The target is the hemerythrin-like domain-containing protein from Cuniculiplasma.

Target sequence: MDTGNYSKDVHKQSRLWLQKIMGDLEGGTLDLDLYNDFQTELKDHIFEEETFIFKMFKENGKLKNEILGLETEHAAMWRLTNLINSEIETKRFQKIEKYFDELFRILTQHNEREEQLIYSNLADSIHVAAKRPQDWVCKKLKS

Starting minibinder sequence: MSIVEELAEAVDVEPYDEVFDRIRELLAGMSDEEREELFDEVNEYSLDNGAAILAVAFDSVLEER

Folding the sequences together gives this model.
Amino acid sequence: MDTGNYSKDVHKQSRLWLQKIMGDLEGGTLDLDLYNDFQTELKDHIFEEETFIFKMFKENGKLKNEILGLETEHAAMWRLTNLINSEIETKRFQKIEKYFDELFRILTQHNEREEQLIYSNLADSIHVAAKRPQDWVCKKLKS
Amino acid sequence: MSIVEELAEAVDVEPYDEVFDRIRELLAGMSDEEREELFDEVNEYSLDNGAAILAVAFDSVLEER
């Protein structure tokens, strides 16, 4: 088996974690540790993409409209995690399944599009172990 | 069907740059009061119907100003 791309491995792990979380919700439980691991990995991955990977294409004048869409999807997913976190913090679970369903749909489409547009044009992804700043938020959620 | 519902459907089937352009044109023809009312409608729609991408698209166009 060929060595997988680091970003494709992150995409697969995030999808598997989210599927497990959503399966638990159907059974009436929420694994908070798993959800926190998922949202941390998601946000760290968004940080790496917007800070390093997308920058390379944008500086060469490439994929401008495609990256606009990917950054919009990043912000939508981040917004959904804020809504989920608010449900958890207030101990309200009226809409949390709806937010997870939308998050899964967006993540699935997003990861497929990224793999086609971004990662098919990179030989191997450079694995950058950059720490996301605590206050960093994805570009389309900044005012 | 409302303009918000039309744009939410467009997000699923049209290129994002075309949807952003439709939002830009819509907002350009509006007063500040009309924009505020529309953003309230978009926010309500998004929370009720699962349209986070549309909500972000509207916020993004507003930030371009």
């Amino acid at each position: 088996m060929d060595t997988g791309n680091y970003s494709k491995d992150v995409h697969k792990q995030s999808r598997l974690w989210l599927q497990k979380i959503m399966g638990d919700l159907e059974g009436g439980t929420l694994d908070l540790d798993l959800y926190n691991d998922f949202q941390t990995e998601l946000k760290d991955h968004i940080f790496e993409e917007e800070t390093f990977i997308f920058k390379m294409f944008k500086e060469n004048g490439k994929l401008k409209n495609e990256i606009l869409g990917l950054e919009t999807e990043h912000a939508a997913m981040w917004r959904l995690t804020n809504l989920i976190n608010s449900e958890i913090e207030t101990k309200r679970f009226q809409k949390i399944e709806k937010y997870f369903d939308e998050l899964f749909r967006i993540l699935t489409q997003h990861n497929e599009r990224e793999e086609q547009l971004i990662y098919s044009n990179l030989a191997d992804s450079i694995h950058v172990a950059a720490k996301r700043p605590q206050d960093w938020v994805c570009k389309k959620l900044k005012s | 069907m409302s303009i918000v519902e039309e744009l939410a459907e467009a997000v699923d089937v049209e290129p994002y740059d075309e949807v952003f352009d439709r939002i830009r044109e819509l907002l350009a023809g509006m007063s500040d009061e009309e924009r505020e009312e529309l953003f309230d409608e978009v926010n309500e729609y998004s929370l009720d119907n699962g349209a986070a991408i549309l909500a972000v698209a509207f916020d993004s166009v507003l930030e371009e100003r």

All structures and binding changes described here were predicted by computer, not measured in the lab.

Provided F20V was present, the binder's predicted hold on the target loosened sharply. F20, in binder helix 2, had rested against target L68 and T72, whereas valine made no lasting contact. Binder Y16 also lost target G69 and E73, suggesting that the large ring helped seat this whole stretch of helix.

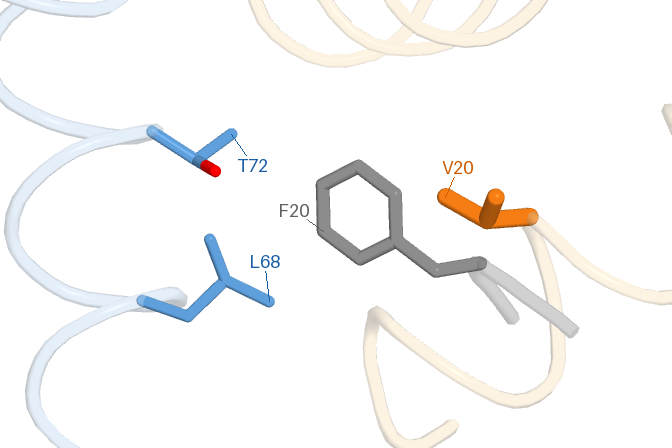
F20V beside target L68 and T72, with the old side chain gray, the new one orange and target residues blue. Throughout, dashed lines are the polar contacts of just the one model drawn; the discussion ignores those that don't recur across predictions.

Next came F20I, and modelled affinity worsened greatly. Isoleucine also failed to engage the target, and binder Y16 again came away. Hydrophobicity alone was apparently no substitute for the reach of an aromatic ring. The starting sequence remained the working design.

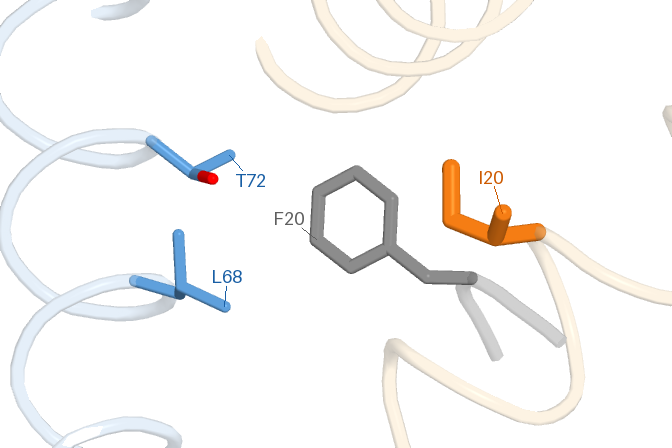
F20I beside target L68 and T72.

Here is what L47S, A52K and E63W did together: they lowered predicted affinity steeply. The mutant had no reliable binding pose. A52, in binder helix 4, had fitted against target A76 and L80, where a long, charged lysine could be hard to accommodate, although the other swaps may have contributed.

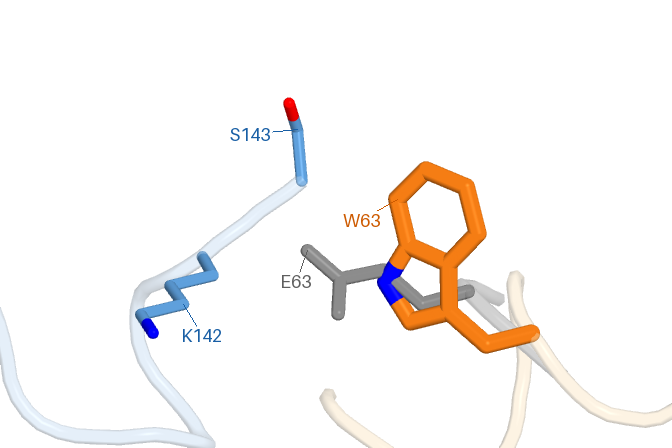
E63W laid onto the working design's pose, with target K142 and S143.

Swapped into the working design, D12N, D17N and L47V left expected binding about the same. Binder N17 still touched target N65 but lacked the aspartate's hydrogen bond, and position 12, already marginal, had no steady partner. In binder helix 3, V47 leaned on target K95 instead of L83. These swaps were not kept.

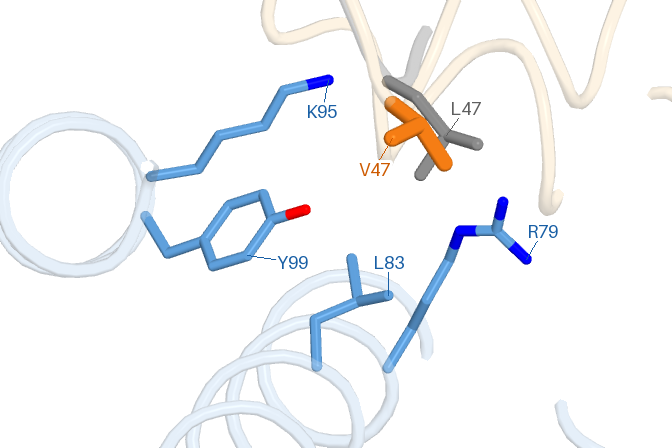
L47V among target R79, L83, K95 and Y99.

All told, the Y16E and A52Q mutant was predicted to bind far more weakly, and it could not be placed with confidence. Binder Y16 had lain against target G69 and hydrogen-bonded to E73. Glutamate might repel that acidic partner, while glutamine might crowd the space around binder position 52.

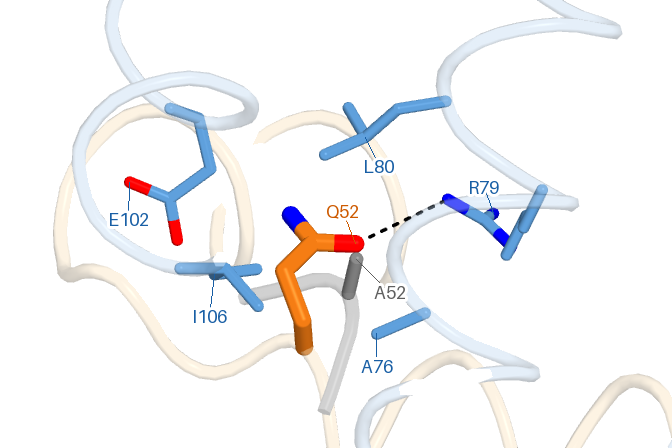
A52Q among target A76, R79, L80, E102 and I106.

With Y16K and G50N present, the binder's computed grip slackened greatly. The lysine kept contact with target G69 and formed a salt bridge with E73, but it also approached the positive charge of target R113. In the binder's loop, N50 pressed on target E102, which glycine had only grazed. Charge repulsion, the missing ring or the loss of glycine's flexibility could each have outweighed the new salt bridge.

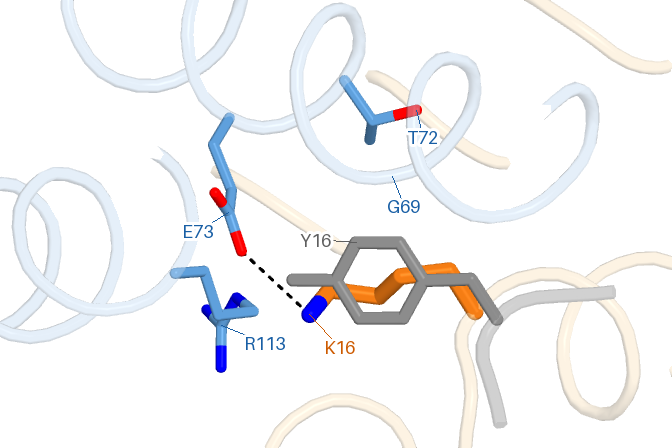
Y16K among target G69, T72, E73 and R113.

Y16R, N49M and A55R were tried together, and predicted affinity fell a long way. Binder N49 and A55 had only brushed target K98 and R79, respectively, so the tyrosine was the main contact replaced. An arginine near target R79 might also be repelled, but no dependable pose emerged to support either explanation.

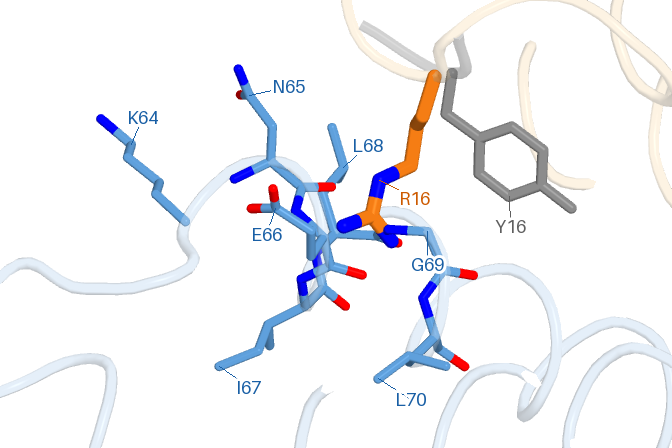
Y16R laid onto the working design's pose, with target residues K64 through L70.

What D17E, L47N and E63D did was leave modelled affinity roughly unchanged. Binder E17 preserved the hydrogen bond to target N65, while N47 stayed against target L83 and hydrogen-bonded to R79. The shorter binder D63 gave up target S143 and only skimmed K142. These positions seemed tolerant, but the working design stayed as it was.

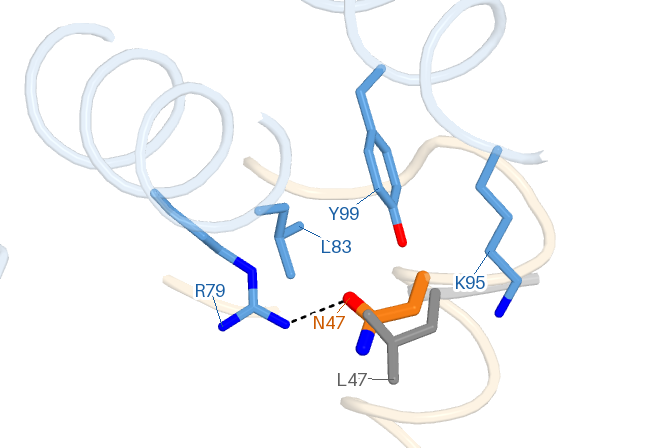
L47N among target R79, L83, K95 and Y99.

Introduced into the working design, Y16H and V56N severely impaired predicted binding and left the pose uncertain. V56, in binder helix 4, had covered target T72, A75 and A76, a patch that probably offers a buried amide few hydrogen bonds. That cost could not be separated from the loss of the tyrosine.

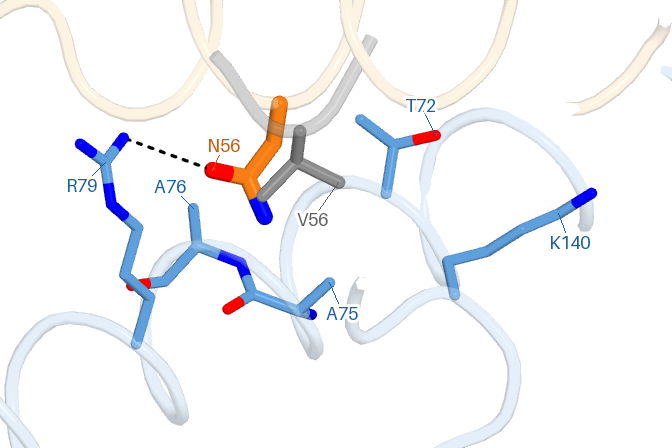
V56N among target T72, A75, A76, R79 and K140.

Overall, the F20Q and E63L mutant was expected to bind more weakly. The binder shifted, with Q20 leaving target L68 and T72 for a glancing contact with S143, and binder L63 meeting target L141. New contacts formed with target L83, K95 and Y99, but binder Y16 lost its partners, as it had whenever the ring at position 20 was removed.

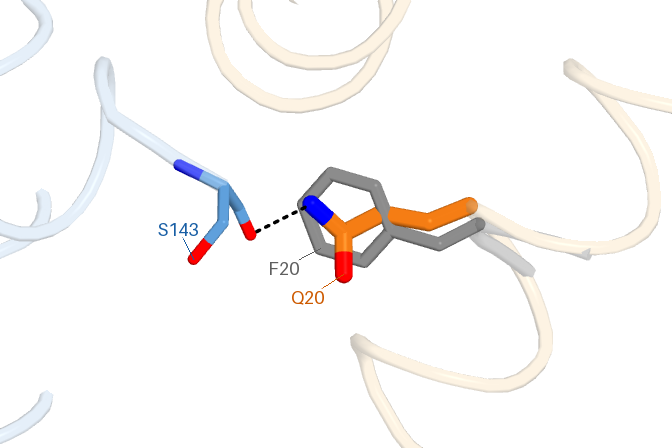
F20Q near target S143, with the old binder laid onto the new pose.

Once L47W, V56K and E63Y were present, the binder's modelled hold loosened drastically, and no trustworthy pose remained. Lysine put a charge where valine had met the small side chains of target T72, A75 and A76. That was a plausible cause, though the added aromatic bulk may also have interfered.

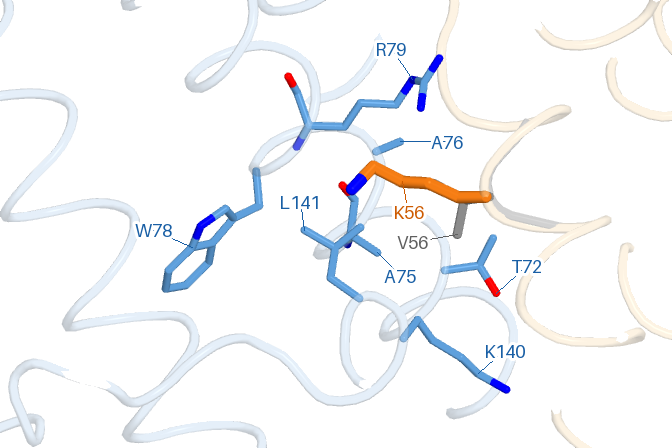
V56K laid onto the working design's pose, with target residues including T72, A75, A76 and R79.

I53L came next, and predicted affinity improved. The isoleucine in binder helix 4 had touched only target I106, while leucine also reached T72, E73 and A76. The two side chains are the same size but branch at different points, so the gain probably came from shape. Elsewhere, binder S46 gained a hydrogen bond to target R79, and binder D17 lost target N65. This mutant became the working design.

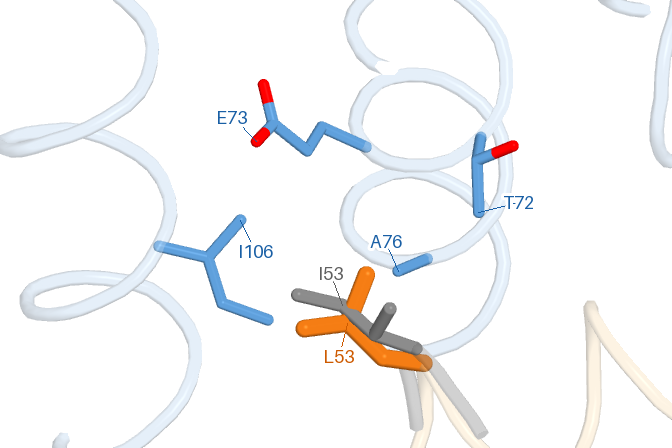
I53L among target T72, E73, A76 and I106.

Here is what F20Y and A57I did to that binder: they raised its computed affinity. Tyrosine kept a ring against target L68 and added a hydrogen bond to T72. Binder I57 also reached target T72, where alanine had made no stable contact, although binder V56 slipped off it. Either swap could have supplied the gain, and both were carried forward.

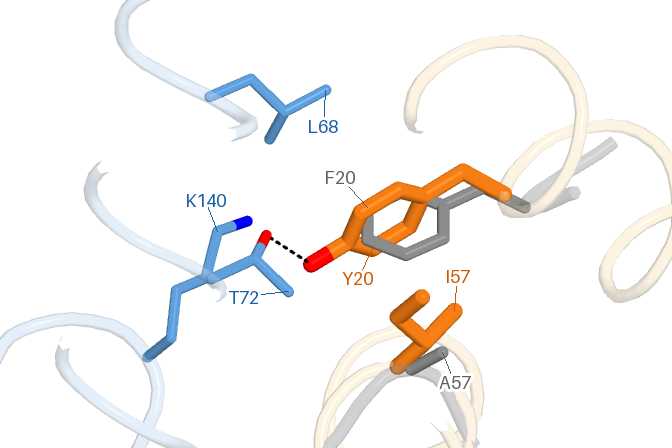
F20Y and A57I beside target L68, T72 and K140.

Swapped into the new working design, A55Q, I57T and E63N scarcely altered predicted binding and were set aside. Binder Q55 lay against target R79 as alanine had, while T57 and N63 of the binder made only faint contacts. Close packing of position 57 on target T72 therefore seemed dispensable, unless another swap compensated.

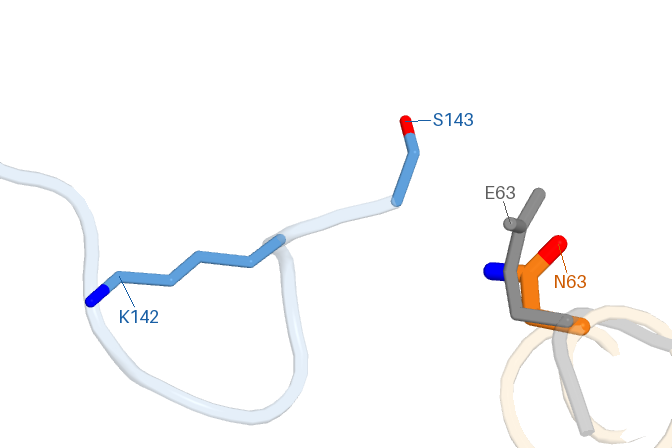
E63N beside target K142 and S143.

All told, the Y16S mutant was predicted to bind much more weakly, with no convincing pose. The tyrosine had spanned target G69, T72 and E73 and hydrogen-bonded to E73. Serine retains a hydroxyl but has neither the length nor the flat surface. Made alone, this swap pointed to binder Y16 as an anchor.

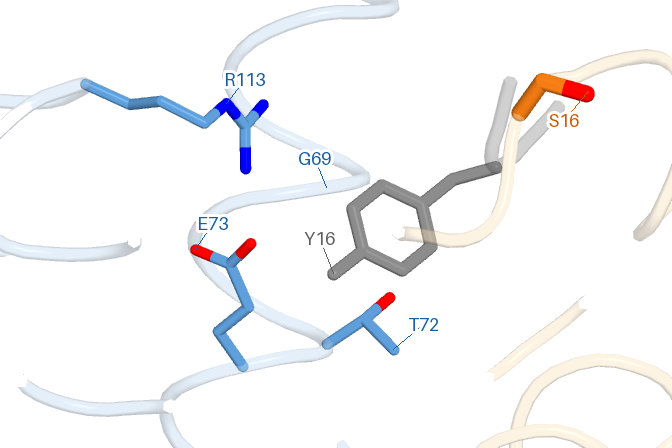
Y16S laid onto the working design's pose, with target G69, T72, E73 and R113.

With D17P, R22L and S60N in place, the binder's expected hold tightened. Binder S60 had hydrogen-bonded to target K140, and the longer asparagine bonded to that residue's backbone while nestling against K140 and K142. Binder D59 and E63 also settled against target K142. Binder P17 kept contact with target N65, and position 22 had no steady partner before or after. The contacts made S60N the likeliest contributor, though it was not tested alone. All three swaps joined the working design.

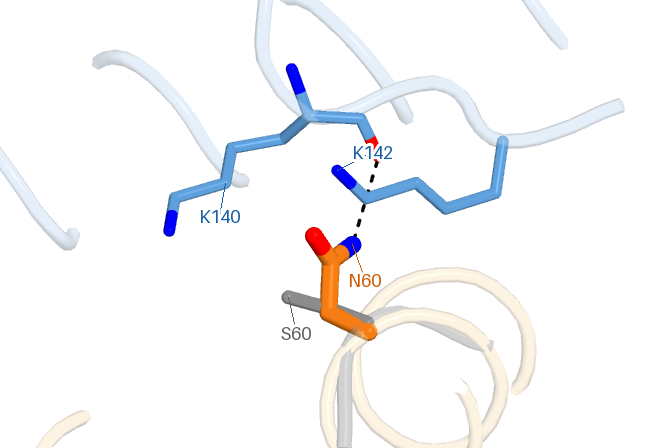
S60N beside target K140 and K142.

Y20F, A51V and E63M followed, and modelled affinity worsened. Phenylalanine stayed on target L68 but could not hydrogen-bond to T72, and methionine lost target K142. The backbone at binder positions 51 and 52 also lost its hydrogen bonds to target E102, perhaps because the branched valine distorted the loop leading into helix 4.

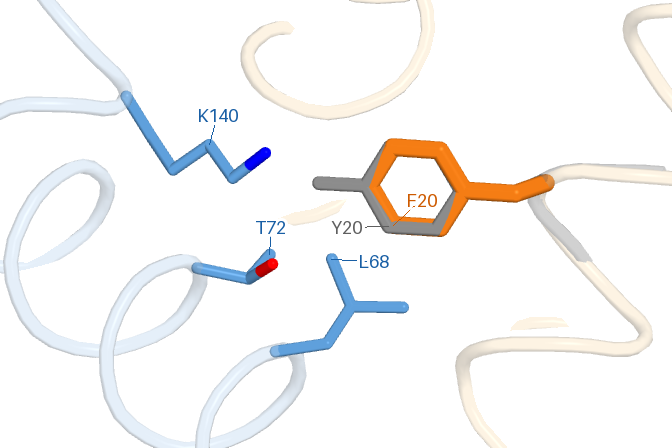
Y20F beside target L68, T72 and K140.

What Y20F did alongside E63T was keep predicted affinity about level. The hydrogen bond to target T72 again disappeared, and binder T63 hardly reached target K142, but the backbone bonds to target E102 survived. The tyrosine's hydroxyl thus appeared optional, which cast suspicion for the previous loss on A51V, or possibly E63M. Neither Y20F nor E63T was kept.

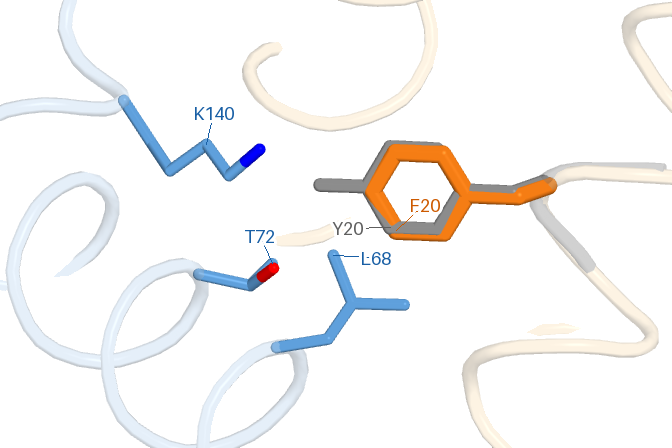
Y20F with target L68, T72 and K140.

The best design overall carried D17P, F20Y, R22L, I53L, A57I and S60N. It had a confidently modelled interface and was predicted to bind far better than the starting binder.

Final sequence: MSIVEELAEAVDVEPYPEVYDLIRELLAGMSDEEREELFDEVNEYSLDNGAALLAVIFDNVLEER

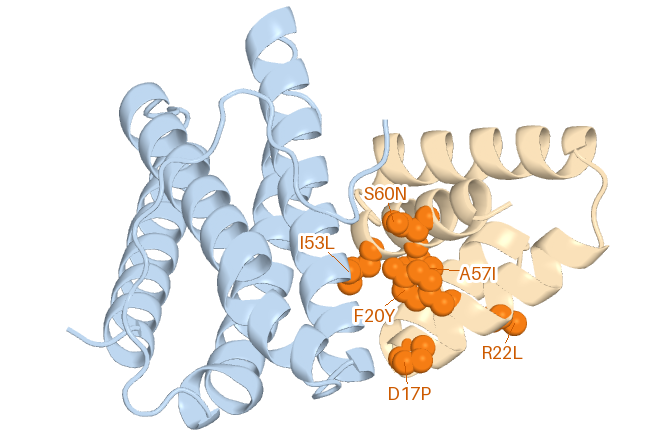
The final complex, with the target pale blue, the binder pale orange and side chains that differ from the start as orange spheres.

The predictions favored a binder with two aromatic anchors on helix 2: tyrosine at 16, facing target G69 and E73, and tyrosine or phenylalanine at 20, facing target L68. On helix 4 they favored nonpolar side chains, with A52, L53 and V56 covering the target surface around T72, A76, L80 and I106. Leucine at 53 was the only gain traced to a single swap. Around this core, the best design paired binder N60 with target K140, binder D48 with target K95, and the backbone of binder A51 and A52 with target E102.

Binder positions 17, 47 and 63 accepted several side chains. The changes to avoid, by these predictions, were removing either aromatic anchor and, on the less direct evidence of combined swaps, putting polar or charged residues at 52 or 56 or enlarging the small loop residues at 50 and 51.